User: The target is the HigA family addiction module antidote protein from a Nitrospirota bacterium.

Target sequence: MVTIGHLLEHPGVILKEEFMEPLGISQSRLAREIGVSFVRINEIVRRKRGFTPDTAIRVAKYFGNTPQFWLHWQSNYDLQKTLSAHKKEYRRIPSLDHAVGQ

Starting minibinder: MSEEYERYKNMLSYLREAFEEAGLSAQDQVEFVVFYRKYMRENGRKGSLHEPKTEEEFEERKELVADFIEKKLEEKAEEEAEQ

Expert: Every structure and binding outcome discussed here is a computational prediction, not a measurement.

User: The first edit is Arg37Glu. This arginine, in the binder's second helix, forms salt bridges with target Glu9, Glu17 and Glu18 and rests against Ile14. What happens?

Expert: Predicted affinity falls sharply, and no reliable binding arrangement emerges. A negative charge facing three glutamates probably turns attraction into repulsion.

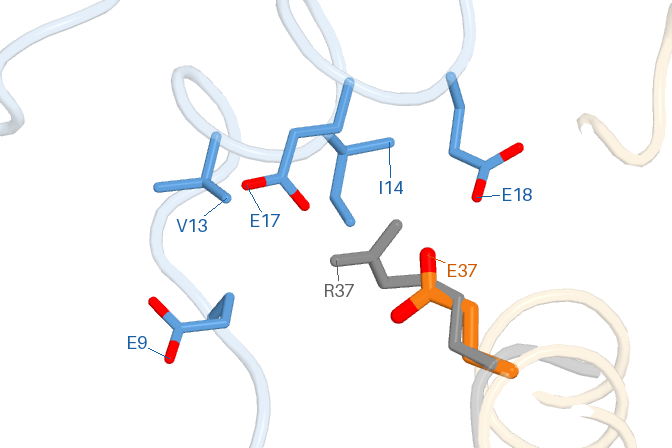
Arg37Glu near target Glu9, Glu17 and Glu18, with the old side chain gray, the new one orange and target residues blue. These views use one predicted model apiece and draw its polar contacts as dashes; the description keeps to bonds found in a majority of the models.

User: What about Ser48Ala with Glu51Gln? These binder loop residues touch target Glu18 and Pro22, respectively.

Expert: Predicted affinity rises greatly, making this the parent sequence. Ala48 touches both target residues, Gln51 stays on Pro22, and binder Tyr8 gains a hydrogen bond to the backbone of target Phe63. Removing negative charge near an acidic patch may help, as may better nonpolar packing, but neither edit is tested alone.

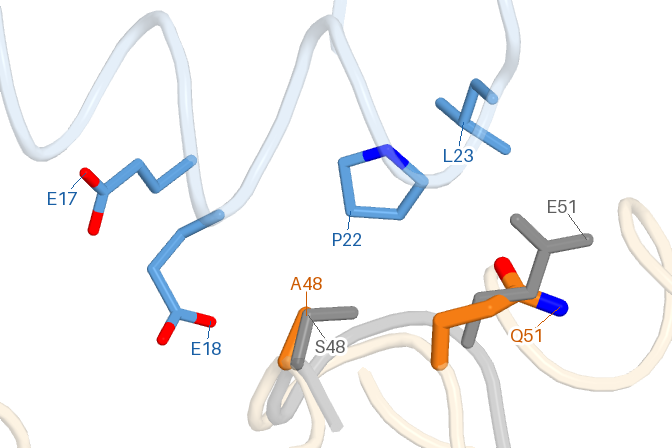
Ser48Ala and Glu51Gln beside target Glu18 and Pro22.

User: Next come Glu4Met, Leu12Gly, Val30Ser and Ala48Pro. On the target, Glu4 grazes Pro22, Leu12 meets Gly64, Val30 sits on Phe69 and Trp73, and Ala48 touches Glu18 and Pro22.

Expert: Predicted affinity falls steeply, with no dependable model of the complex. Serine may suit the aromatic patch poorly, glycine may loosen the first helix, and proline may distort the loop.

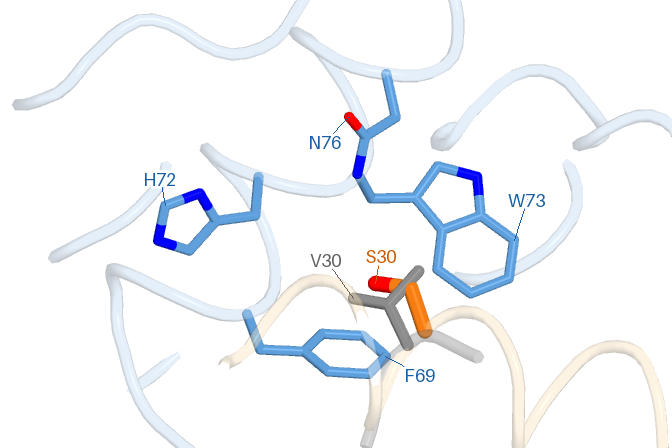
Val30Ser by target Phe69 and Trp73.

User: And His50Leu, where the loop histidine lies against target Phe19?

Expert: Predicted affinity rises, and Leu50 joins the parent sequence. It touches the same phenylalanine, whose nonpolar ring probably suits leucine better than the more polar histidine.

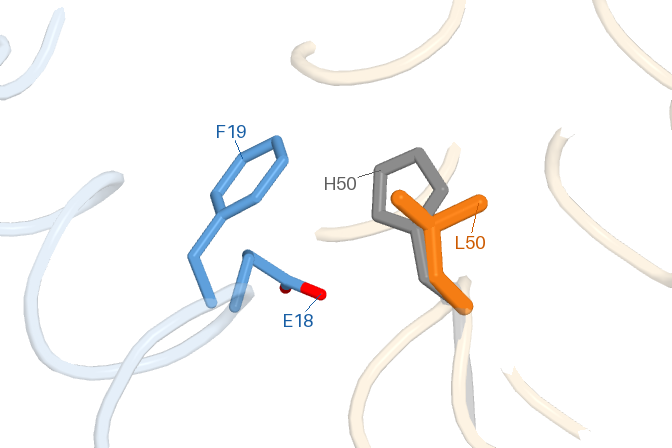
His50Leu beside target Phe19.

User: Consider Glu4Lys, Ala26Gly, Gln27Tyr and Arg37Ala. Glu4 brushes target Pro22 and Leu23, Ala26 meets Gln68, Gln27 touches His72 and hydrogen-bonds to Asn76, and Arg37 bridges the glutamates.

Expert: There is a large fall in predicted affinity. Ala37 has no lasting contact, and Gly26 only skims target His72. Tyr27 makes a backbone hydrogen bond with His72 and merely rests on Asn76. The lost salt bridges are a likely contributor.

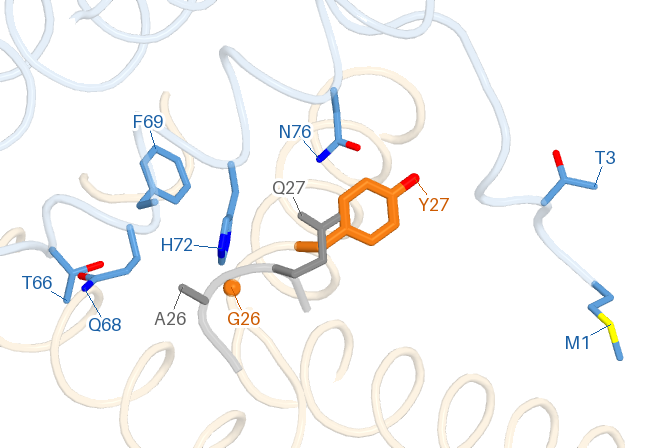
Gln27Tyr and Ala26Gly near target Gln68, His72 and Asn76.

User: How does Gln51Arg fare? The glutamine rests on target Pro22.

Expert: Predicted affinity holds about level, so Gln51 stays. Arginine adds contact with target Leu23 and a hydrogen bond to the Pro22 backbone, but extra contacts bring no evident gain here.

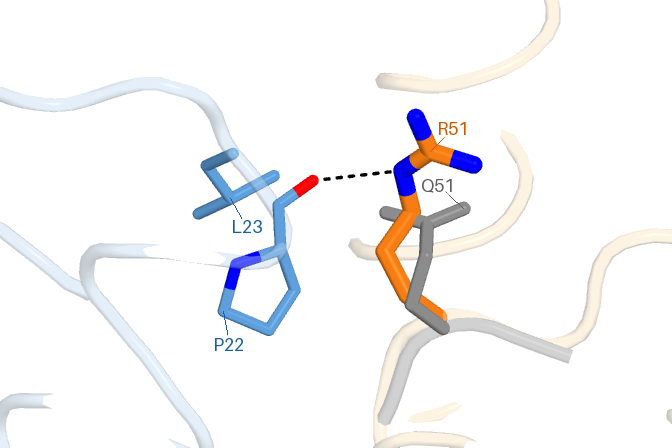
Gln51Arg beside target Pro22 and Leu23.

User: What about Arg16Ile, Ala26Tyr, Glu31Arg and Tyr36Ala? Ala26 sits on target Gln68, while Arg16, Glu31 and Tyr36 just graze Gly64, Thr3 and Glu18, respectively.

Expert: Predicted affinity falls. Ile16 reaches target Asn65 and Tyr26 covers Thr66, Gln68 and His72, while Arg31 and Ala36 hold no contact. Binder Tyr8 loses its hydrogen bond and Leu12 leaves target Gly64, suggesting that the first helix shifts.

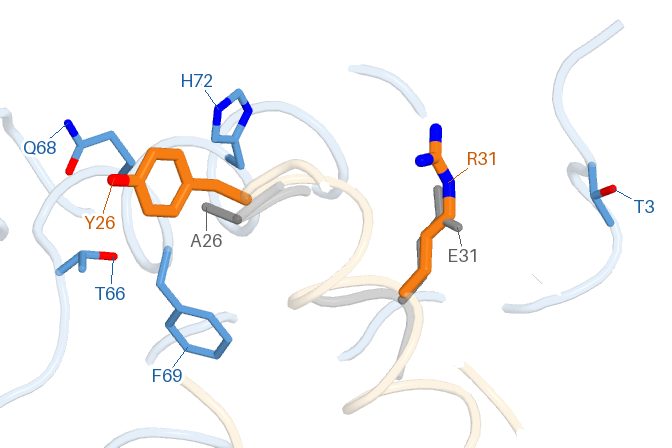
Ala26Tyr and Glu31Arg with target Thr3, Thr66, Gln68 and His72.

User: Take Gln27Val, Glu31Gly, Arg37Gln and Ala48Gly. The old residues touch, in order, target His72 and Asn76, Thr3 faintly, the glutamates and Ile14, and Glu18 and Pro22.

Expert: This design's predicted affinity falls heavily, and its placement on the target is uncertain. Neutral glutamine cannot form salt bridges, and two glycines may add unwanted flexibility.

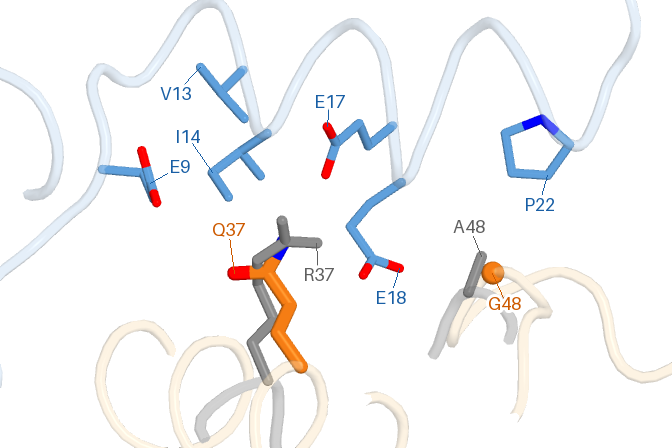
Arg37Gln and Ala48Gly near target Glu9, Glu17, Glu18 and Pro22.

User: And Leu12Val, Gln27Asn, Arg41Lys and Leu49Val? Leu12 meets target Gly64, Gln27 engages His72 and Asn76, Arg41 has no consistent partner, and Leu49 makes a backbone hydrogen bond with Glu18.

Expert: Predicted affinity falls a long way. Yet Asn27 and Val49 keep those interactions, Val12 moves to target Asn65, and Lys41 gains a salt bridge with Glu9. The contacts do not explain the loss.

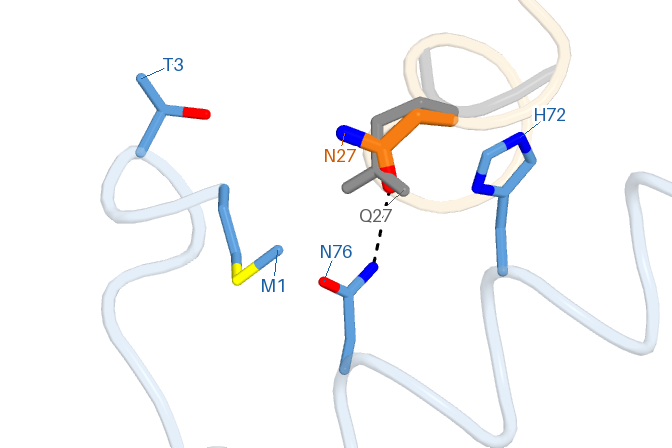
Gln27Asn beside target His72 and Asn76.

User: Next are Glu4Leu, Tyr8Phe, Val30Asn and Arg37Leu. Glu4 skims target Pro22 and Leu23, and Tyr8 lies on Phe19, Leu23 and Phe63, hydrogen-bonding to the last. Val30 touches target Phe69, His72 and Trp73, and Arg37 pairs with the glutamates.

Expert: The result is a steep fall in predicted affinity. Phe8 keeps the packing without the hydrogen bond, Asn30 bonds to the backbone of target Phe69 but leaves His72, and Leu37 makes only glancing contacts. Losing the charge and placing a polar group among aromatic rings could both be costly.

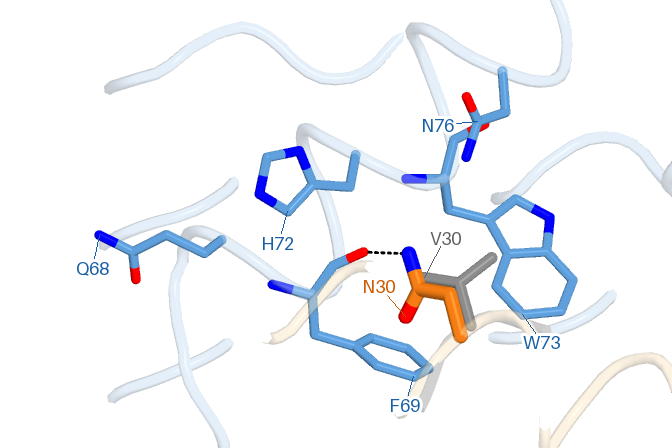
Val30Asn among target Phe69, His72 and Trp73.

User: What of Tyr8Met, Arg16Tyr, Arg37Glu and Leu50Glu? Tyr8 and Leu50 share target Phe19, Arg16 brushes Gly64, and Arg37 makes its salt bridges.

Expert: Predicted affinity falls drastically, leaving no trustworthy complex. Arg37Glu does that by itself, so little can be learned about the other edits.

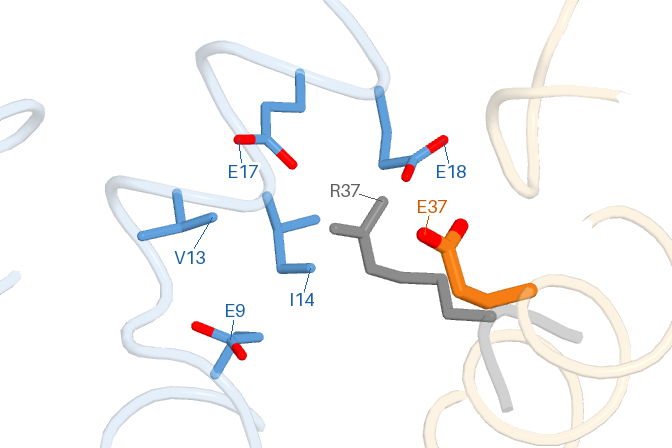
Arg37Glu facing target Glu9, Glu17 and Glu18.

User: Consider Glu4Ala, Tyr8Phe, Arg16Leu and Ala18Ser in the first helix. Tyr8 lies on target Phe19, Leu23 and Phe63, Glu4 grazes Pro22 and Leu23, Arg16 grazes Gly64, and Ala18 has no regular contact.

Expert: Predicted affinity rises, and all four enter the parent sequence. Phe8 retains the packing without the hydrogen bond, Ala4 and Leu16 touch only lightly, and Ser18 stays clear. Shedding charges at the interface's edge might help, but the contacts reveal no clear cause.

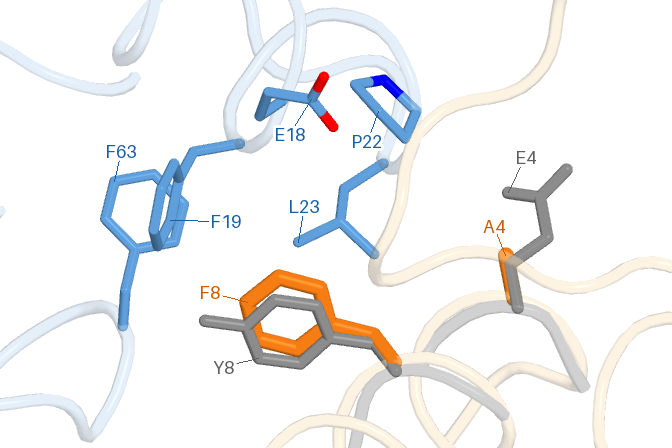
Tyr8Phe and Glu4Ala near target Phe19, Pro22, Leu23 and Phe63.

User: How about Ala26Ile, Gln27Asn, Arg37Lys and Lys38His? Ala26 meets target Gln68, Gln27 engages His72 and Asn76, Arg37 bridges three glutamates, and Lys38 has no stable partner.

Expert: Here predicted affinity falls. Ile26 and Asn27 add interactions with target His72, which binder Val30 leaves, and His38 meets target His6. Lys37 pairs with target Glu17 and Glu18 but misses Glu9, perhaps because it lacks arginine's broad charged tip.

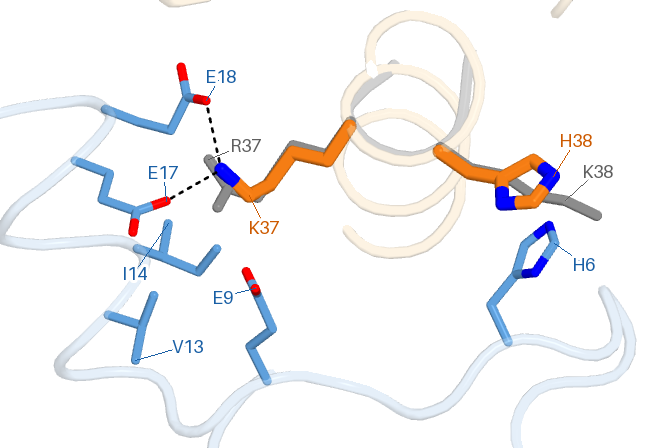
Arg37Lys and Lys38His near target His6, Glu9, Glu17 and Glu18.

User: And Gln27Leu alone? The glutamine touches target His72 and hydrogen-bonds to Asn76.

Expert: Predicted affinity is essentially unchanged, and Gln27 remains. Leucine keeps the contact with target His72, though binder Val30 loses its own. The hydrogen bond disappears, so it seems dispensable.

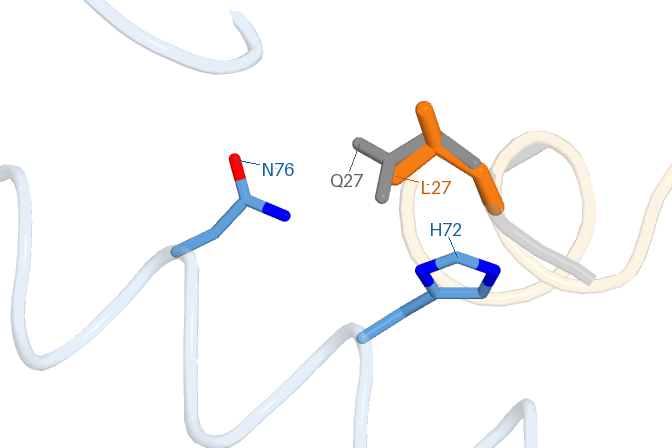
Gln27Leu beside target His72 and Asn76.

User: What about Ala4Thr with Arg37Trp? Ala4 brushes target Pro22 and Leu23, and Arg37 contacts Ile14 and the glutamates.

Expert: Predicted affinity falls. Thr4 settles on target Leu23, while Trp37 spreads over Val13, Ile14 and all three glutamates, hydrogen-bonding to Glu18. Broad packing apparently cannot replace charge pairing, though Thr4 may contribute to the loss.

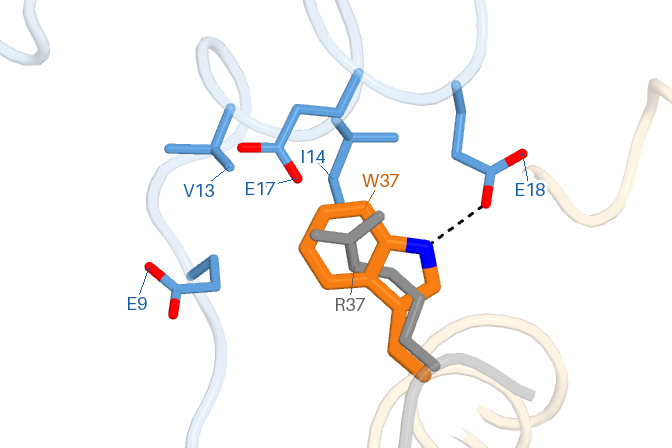
Arg37Trp against target Glu9, Val13, Ile14, Glu17 and Glu18.

User: Take Phe8Tyr with Lys38Glu. Phe8 sits on target Phe19, Leu23 and Phe63, and Lys38 has no persistent contact.

Expert: Predicted affinity stays about the same, as does the parent sequence. Tyr8 regains its hydrogen bond to the backbone of target Phe63, and Glu38 touches His6. Unless the edits offset each other, the ring seems to matter more than its hydroxyl.

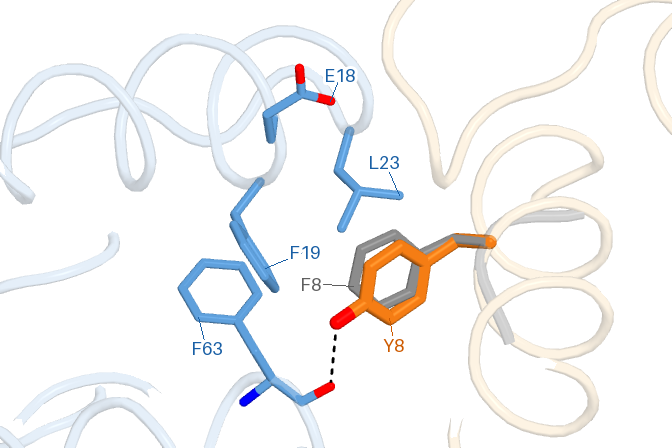
Phe8Tyr among target Phe19, Leu23 and Phe63.

User: And Ala26Gln with Gln51Pro? The old residues rest on target Gln68 and Pro22, respectively.

Expert: Predicted affinity falls. Gln26 hydrogen-bonds to target Thr66 and touches Gln68 and Phe69, Pro51 stays on Pro22, and binder Val30 loses target His72. The larger residue may nudge the helix, or proline may strain the loop.

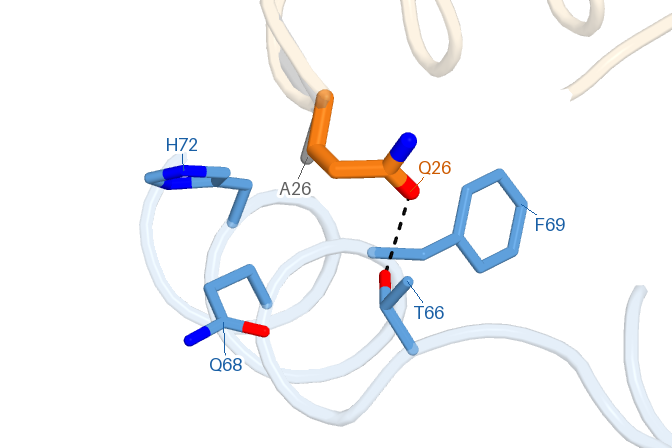
Ala26Gln near target Thr66, Gln68 and Phe69.

User: Which design is best overall, and what does this target want?

Expert: The best carries Glu4Ala, Tyr8Phe, Arg16Leu, Ala18Ser, Ser48Ala, His50Leu and Glu51Gln. Its predicted affinity is far above the starting design's, and its interface is modelled with confidence.

Final sequence: MSEAYERFKNMLSYLLESFEEAGLSAQDQVEFVVFYRKYMRENGRKGALLQPKTEEEFEERKELVADFIEKKLEEKAEEEAEQ

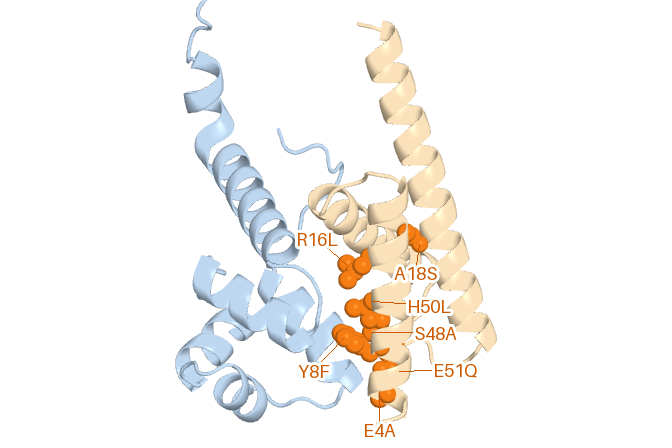
The final complex, with the target pale blue, the binder pale orange and the changed side chains as orange spheres.

The predictions favor arginine at binder position 37, facing target Glu9, Glu17 and Glu18. Every design replacing it fares worse, although only the glutamate edit is tested alone.

They also favor nonpolar side chains on the target's aromatic patches: an aromatic ring at 8 against Phe19, Leu23 and Phe63, leucine at 50 on Phe19, and valines at 30, 33 and 34 around Phe69 and Trp73, though 33 and 34 are never varied. In the binder's loop, alanine at 48 and glutamine or arginine at 51 suit target Pro22, while Leu49 keeps a backbone hydrogen bond with Glu18. Position 27 accepts glutamine or leucine against target His72.

Above all, the predictions argue against negative charge facing the glutamates. On weaker evidence from combined edits, they also disfavor polar residues at 30, bulk at 26, shrinking Leu12, and new glycines or prolines at the interface.